Side chain changes in a minibinder against a Bacteroidales nucleotidyltransferase

The target was a nucleotidyltransferase from Bacteroidales: MKLIELNLQRILDLCRKHKVKTLSVFGSILTDRFNDQSDVDLLVDFEPIDHDTFDYVGNYFDLKDSLEQLFNRKVDLIEYGKNLNPIFKALVDKKKQLIYG

The starting minibinder had this sequence: QNLKNIDGTYYLRIDYKGKSYLVEAEYSKRYGKFLLFVEDEKEGESIIAESPPSKSPKISAEELEKLGKKILEKYFKLLQ

Co-folded model of the target and the binder:
């Protein structure tokens, strides 16, 4: 994952700025099919936030936009909710790689 | 109709592949998109993802259902 390695410090800085608890890659970036035309698929989990005092939607899109600028390509940013079924969680864990958190 | 709007956030319950989901949508005027929260009501699994661009902060029940189903379809494809 040279794209991640080359940009790692800036990714970490963005994660801290945007209240990210964990960030993982999944999809084609973990395979030999990944190329210059590929989207970057990211799984995010944010720190617990108070929706009354924090612009969650703005933060989500600001992070996505910053990552797209950093990678110079489309980013598919997805967040899974809490309380995942244990079997489903195990499947997701096998298909992702943690890069922050 | 099942569509609710509470403080600018839309809520809709939908069925997809035999399961019931709660779909929430909040519009970002700055980005011209909705952010959708889609939750499996029985298992508690949830996905948060963006809509395509939308020039309007208003959405019909039919449109919101379509967006929720597209997110679920994409989610399952990415995790297979």

All structures were predicted, and every effect on binding was judged from those models rather than measured.

The first step changed the binder's K to Q at position 33, L to V at 35, S to F at 46 and I to Y at 47. This was predicted to be very harmful. In the starting design, our baseline, L35 reached from a strand to the target's Y56, V57, Y60 and F61. A shorter valine may have underfilled that hydrophobic patch, but the variant could not be placed reliably, so the cause stayed uncertain.

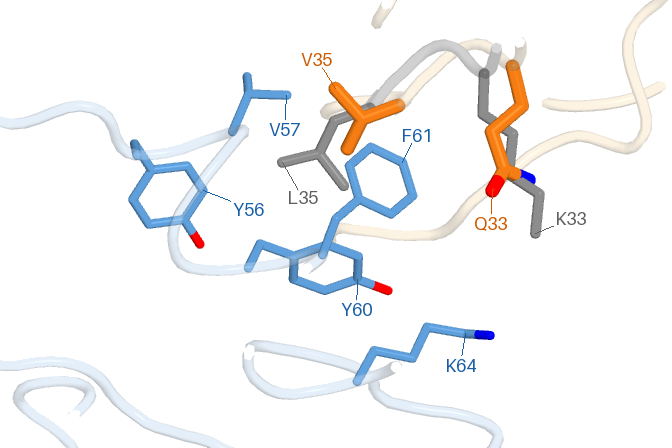
L to V at 35 and K to Q at 33, old side chains gray and new orange, with target Y56, V57, Y60, F61 and K64 in blue. Throughout, dashed lines are the polar contacts of just the one model drawn; only those that persist from model to model count as bonds in the text.

Next came E to I at position 26, E to M at 50 and K to E at 66, together predicted to be strongly harmful. Binder E26 had touched target V57, E50 had paired with target K64, and K66 had no consistent partner. Methionine could not keep that salt bridge, though without a dependable model no single change could be blamed.

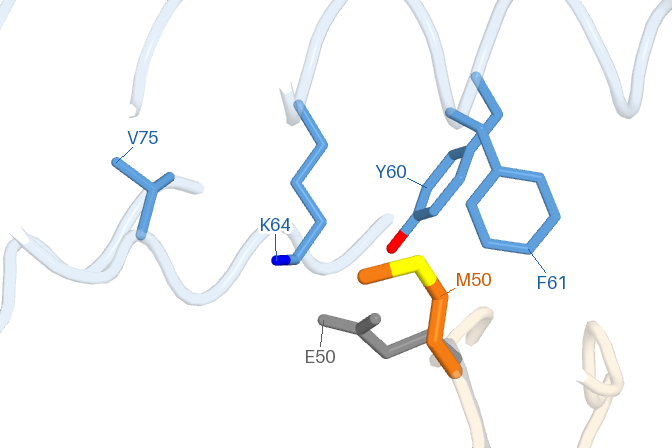
E to M at 50, beside target Y60, F61 and K64.

Changing E to Q at position 26, K to P at 33 and E to D at 45 was also predicted to be very harmful. Binder K33 had rested on target F61, and E45 on target L84 and F88. No convincing complex emerged, perhaps because proline, lacking a backbone NH, disturbed its strand.

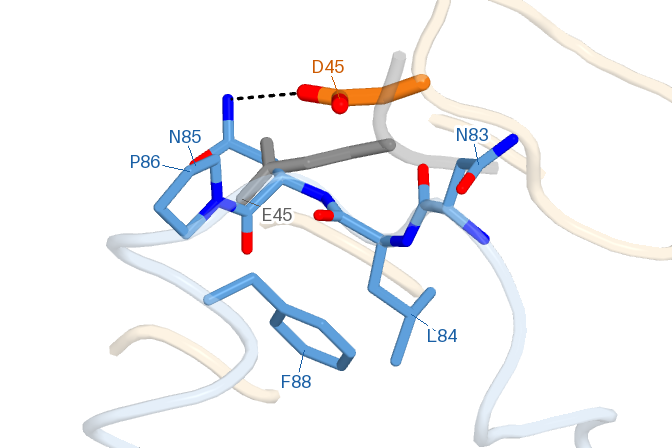
E to D at 45, near target N83, L84 and F88.

The fourth step, E to Y at position 45 with I to H at 47, was predicted to be harmful. The tyrosine lay along target N83 through P86, while the histidine gave up isoleucine's contact with target Y80. The binder shifted and lost backbone hydrogen bonds to target E79 and G81, which its new contacts apparently did not repay.

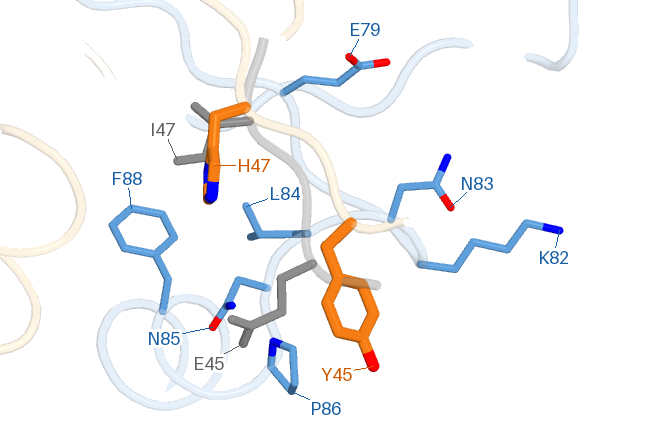
E to Y at 45 and I to H at 47, with target E79, N83, L84, N85 and P86.

For E to I at position 43, K to H at 74 and Q to M at 80, the predicted effect was severely harmful. The binder's helix had used K74 for a salt bridge to target D76. A shorter, mostly uncharged histidine would probably replace it poorly, although the variant's placement was too uncertain to tell.

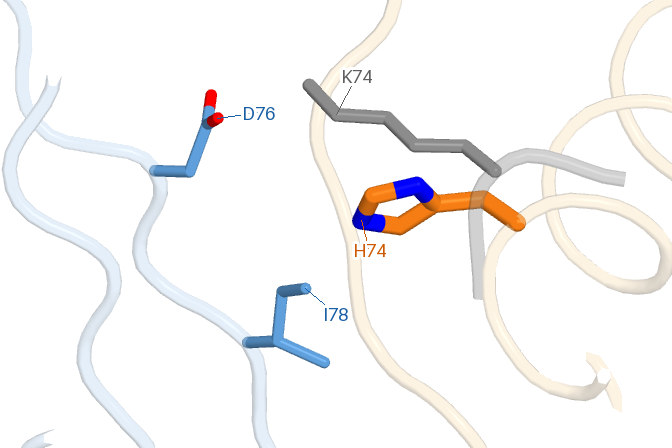
K to H at 74, beside target D76 and I78.

Then came E to Y at position 26, K to S at 33, L to F at 78 and L to K at 79. The set was predicted to be very harmful and gave no trustworthy complex. Binder L78 had leaned on target F26, and L79 on target F88 and V92, so a bulky ring and a charge may have suited these nonpolar sites badly.

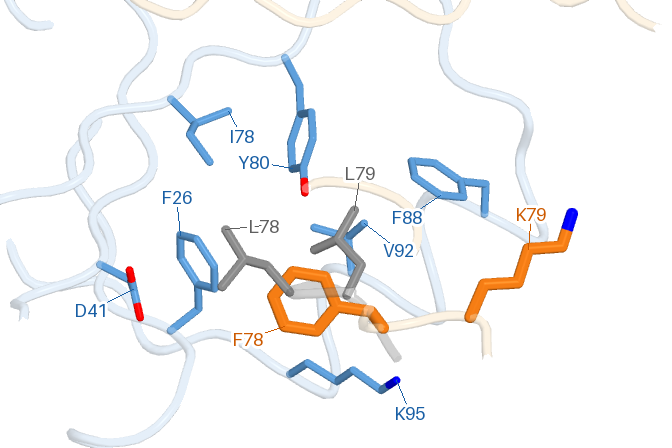
L to F at 78 and L to K at 79, overlaid on the earlier pose near target F26, F88 and V92.

The seventh step paired E to R at position 45 with L to I at 79, and was predicted to be harmful. Both original residues had touched target F88. One change reversed a charge and the other moved a side chain's branch point, but no reliable structure showed which mattered.

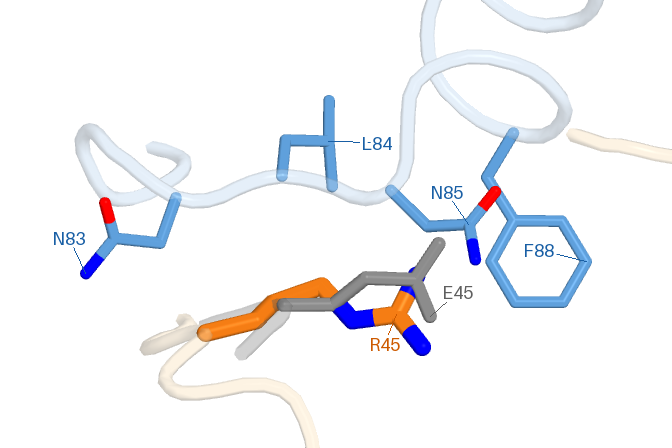
E to R at 45, near target N83, L84, N85 and F88.

The following step made S to L at position 28, R to Y at 30, L to D at 35 and L to W at 79. It was predicted to be highly harmful. The binder gave up the arginine that had paired with target D62 and put a carboxylate where L35 had met the target's aromatic patch. Burying charge is costly, which might explain why no clear binding mode appeared.

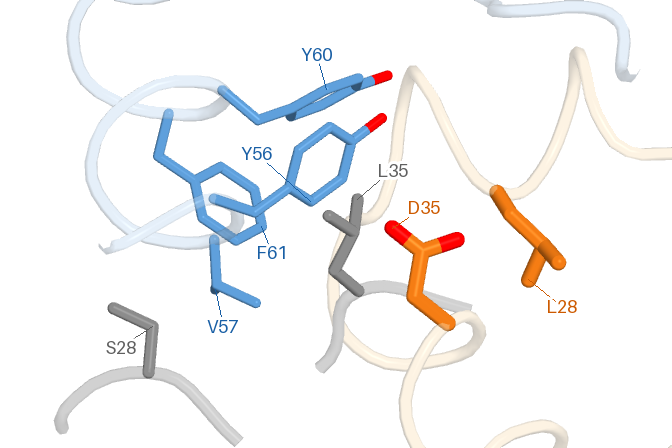
L to D at 35 and S to L at 28, overlaid on the earlier pose against target Y56, V57, Y60 and F61.

Two neighboring changes, L to K at position 78 and L to M at 79, were predicted to be very harmful. The binder's placement again became uncertain. Methionine kept a hydrophobic character, so lysine in place of the leucine on target F26 seemed the likelier cause, though it was not tested alone.

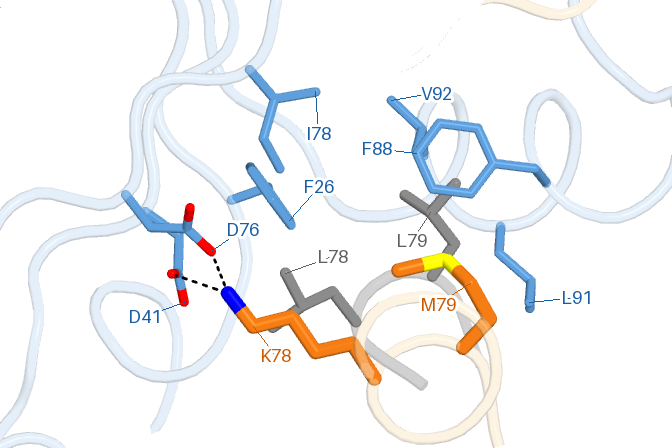
L to K at 78 and L to M at 79, among target F26, F88, L91 and V92.

The tenth step combined Y to F at position 31, K to L at 33, I to L at 48 and L to V at 78, with a strongly harmful predicted effect. Phenylalanine lacked the hydroxyl of Y31, which had hydrogen bonded to target D62, and the side chains facing target Y56 and F26 changed shape. Small misfits may have added up, but the model was too doubtful to show them.

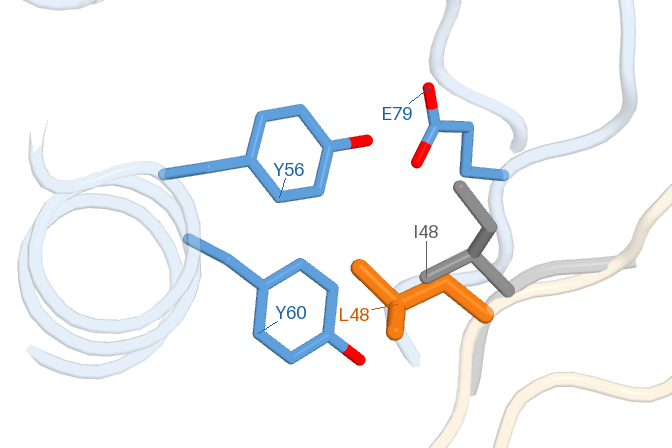
I to L at 48, beside target Y56, Y60 and E79.

Next were E to I at position 26, E to S at 43 and S to A at 51. These were predicted to be very helpful, and all three entered the baseline. Binder I26 kept the contact with target V57, plausibly a better match than a charged glutamate. S43 made a hydrogen bond involving backbone with target K82, A51 had no regular partner, and binder F37 gained contact with target Y56. The same isoleucine had been in the unfavorable second step, so the accompanying changes evidently mattered.

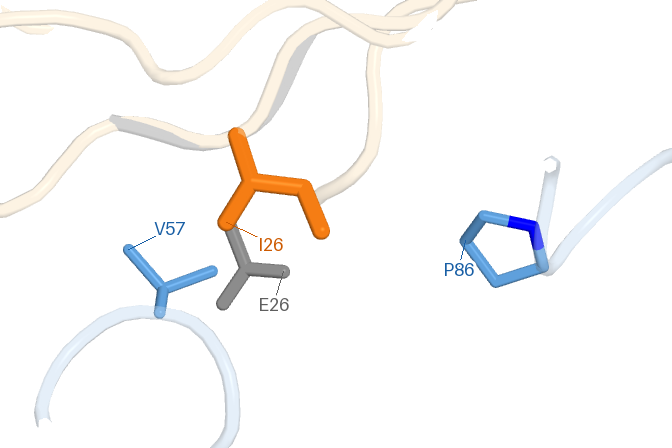
E to I at 26 near target V57 and P86, with the old binder overlaid on the new pose.

On that baseline, E to K at position 24, Y to R at 31 and E to K at 50 were predicted to be very harmful. R31 formed salt bridges with target D62 and D65, but K24 lost glutamate's hydrogen bonds to the backbone of target I87 and F88. K50 sat near the target's K64 and K74, and the binder shifted. Repulsion and lost bonds probably outweighed the new charge pairs.

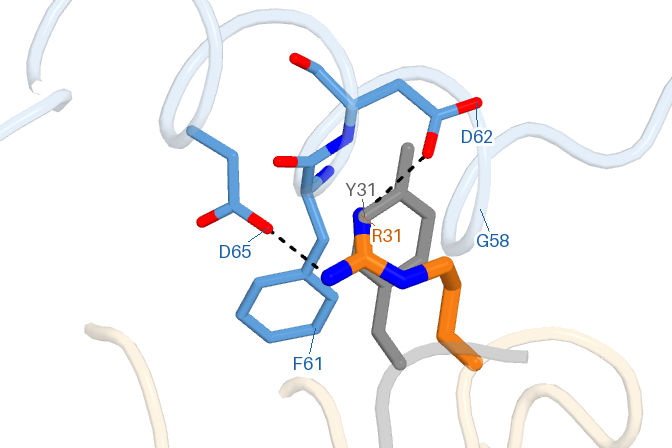
Y to R at 31 near target G58, F61, D62 and D65, with the old binder overlaid on the new pose.

The thirteenth step brought E to Y at position 39, S to L at 46, E to M at 50 and Y to F at 75. Predicted to be helpful, it became the baseline. Y39 lost glutamate's hold on target L84 and N85, while L46, M50 and F75 met target G81, I78 and L84, respectively. The backbone pairing slid along, with binder I47 and A49 taking over the bonds to target G81 and E79. The gain may have come from this whole rearrangement, which did without the salt bridge to target K64.

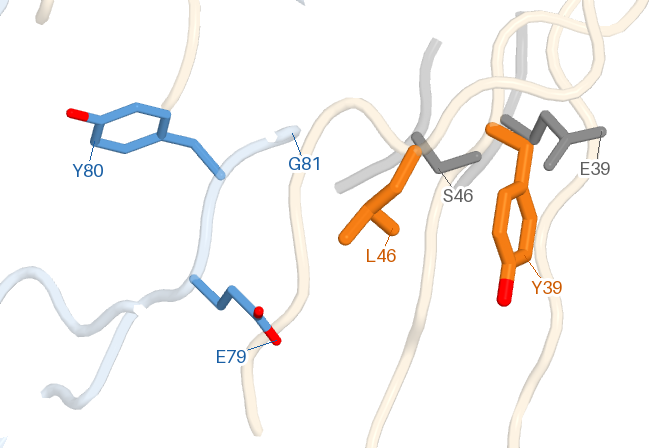
S to L at 46 and E to Y at 39, with target E79, Y80 and G81 and the old binder overlaid on the new pose.

From there, I to L at position 26, F to W at 75, L to E at 78 and L to A at 79 were predicted to be severely harmful. The three helix residues had covered target L84, F26 and F88. Enlarging one, charging another and trimming the third plausibly spoiled that hydrophobic face, though no credible complex was available to check.

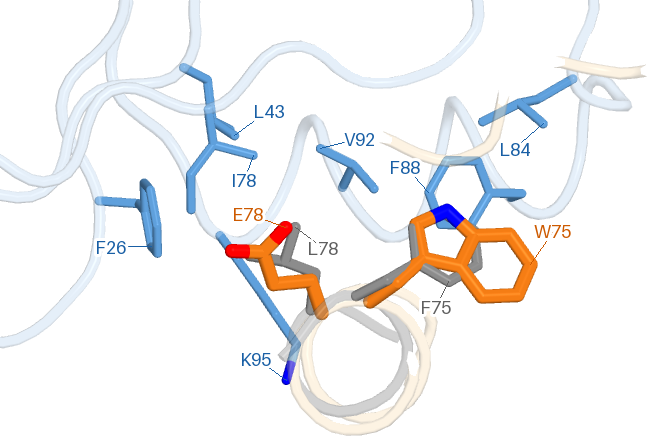
L to E at 78 and F to W at 75, overlaid on the earlier pose near target F26, L84 and F88.

Changing A to K at position 49 and K to Y at 77 was predicted to be harmful. Yet K49 added a salt bridge to target E79 and a hydrogen bond to target Y56, and Y77 reached target F26. Binder I26 and E45 did lose touch with target V57 and N83, but the contacts did not clearly explain the result.

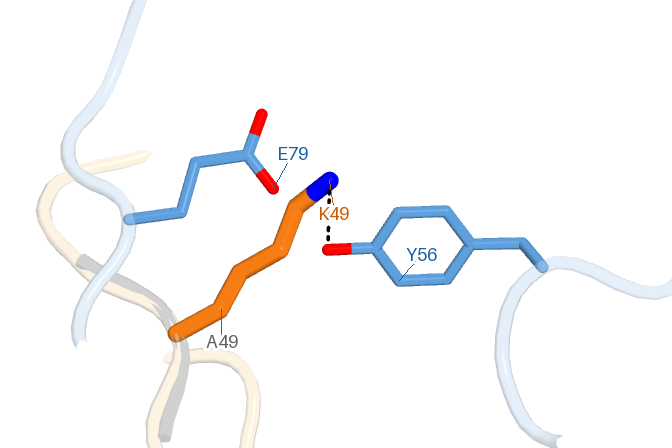
A to K at 49, beside target Y56 and E79.

The sixteenth step made E to F at position 45, A to M at 49, L to F at 79 and Q to L at 80. It was predicted to be harmless but no improvement, so the baseline stayed. F45 and F79 kept their target partners, N83 and F88. M49 added packing against target Y56 and Y60, perhaps offset by L80 losing a hydrogen bond to target K95.

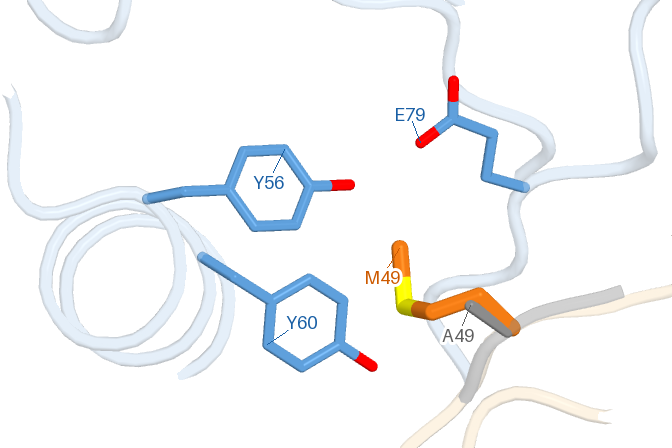
A to M at 49, beside target Y56, Y60 and E79.

Then Y to L at position 31 and L to M at 35 were predicted to be helpful, and both were carried forward. L31 lost the hydrogen bond to target D62 and settled against target G58 and F61. M35 kept target Y56, V57 and Y60 while releasing F61, and binder K33 was no longer close to target K64. Better nonpolar fit and less repulsion could both have contributed.

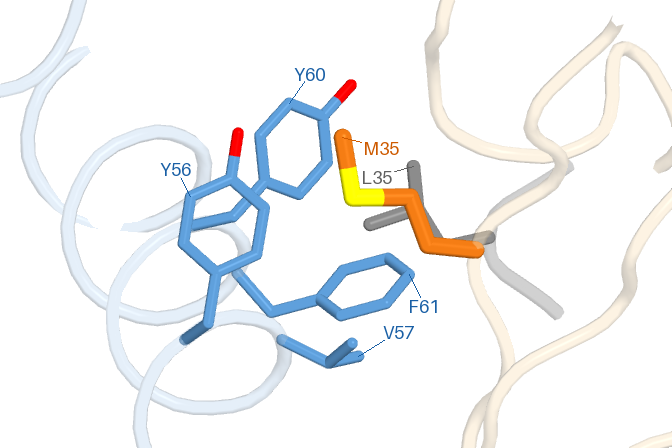
L to M at 35, against target Y56, V57, Y60 and F61.

With F to M at position 34 and A to F at 51, the predicted effect was very harmful. Residue 34 only grazed target F61 either way. F51 kept the backbone hydrogen bond to target Y60 but no longer packed against it, and binder L78 lost its packing on target V92 and K95. The ring may have been too large for alanine's place.

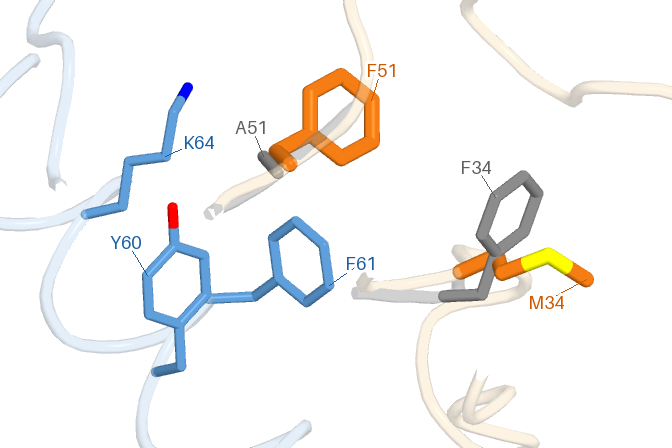
A to F at 51 and F to M at 34, near target Y60, F61 and K64.

Changing E to T at position 45 and L to V at 79 was predicted to be harmless, with no real gain, and was not kept. T45 still touched target N83, and V79 still touched target F88 and L91, suggesting that smaller side chains sufficed there.

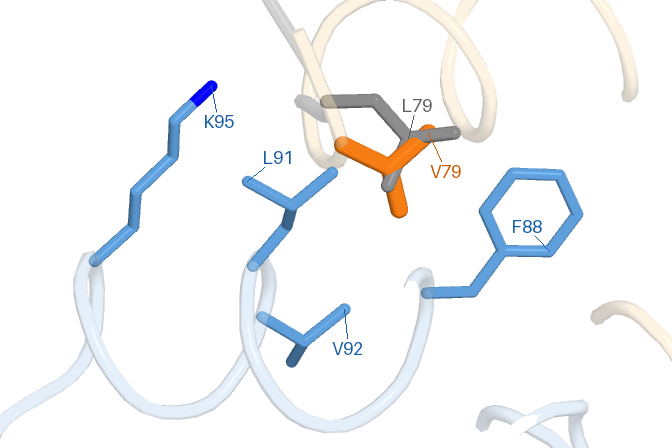
L to V at 79, among target F88, L91, V92 and K95.

The best design came from the seventeenth step, included the changes from the eleventh and thirteenth, and was predicted to bind far better than the start: QNLKNIDGTYYLRIDYKGKSYLVEAIYSKRLGKFMLFVYDEKSGELIIAMAPPSKSPKISAEELEKLGKKILEKFFKLLQ

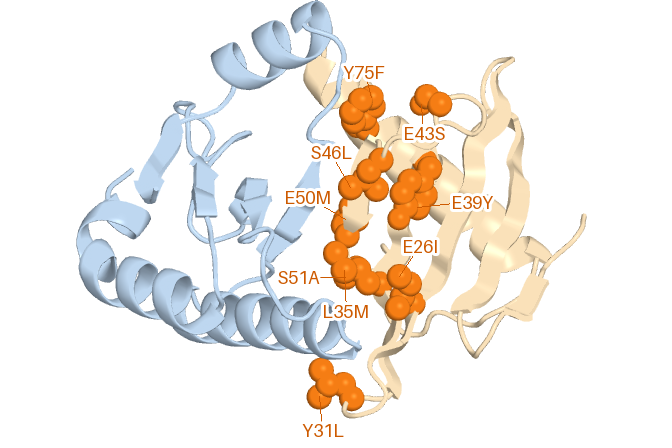
The final complex, target pale blue and binder pale orange, with side chains that differ from the start as orange spheres.

So what did this target want? The predictions favored nonpolar side chains against the target helix from Y56 to F61: binder I26, L31, M35 and F37, with a small alanine at 51. They favored backbone pairing from binder 47 and 49 to target G81 and E79, with hydrophobic I48 and M50 over target I78. On the binder's helix, F75, L78 and L79 covered target F26, Y80, L84 and F88. Positive binder residues R30, K33 and K74 met target D62, D65 and D76.

Binder position 45 tolerated some variety, and 79 accepted phenylalanine or valine, whereas every set that replaced L78 was predicted to be very harmful. The predictions also disfavored sets that put charge on the hydrophobic contacts at 35 or 79, lysine at 50, proline in a strand or bulk at 51. Because changes always came in groups, each of these preferences remained an inference.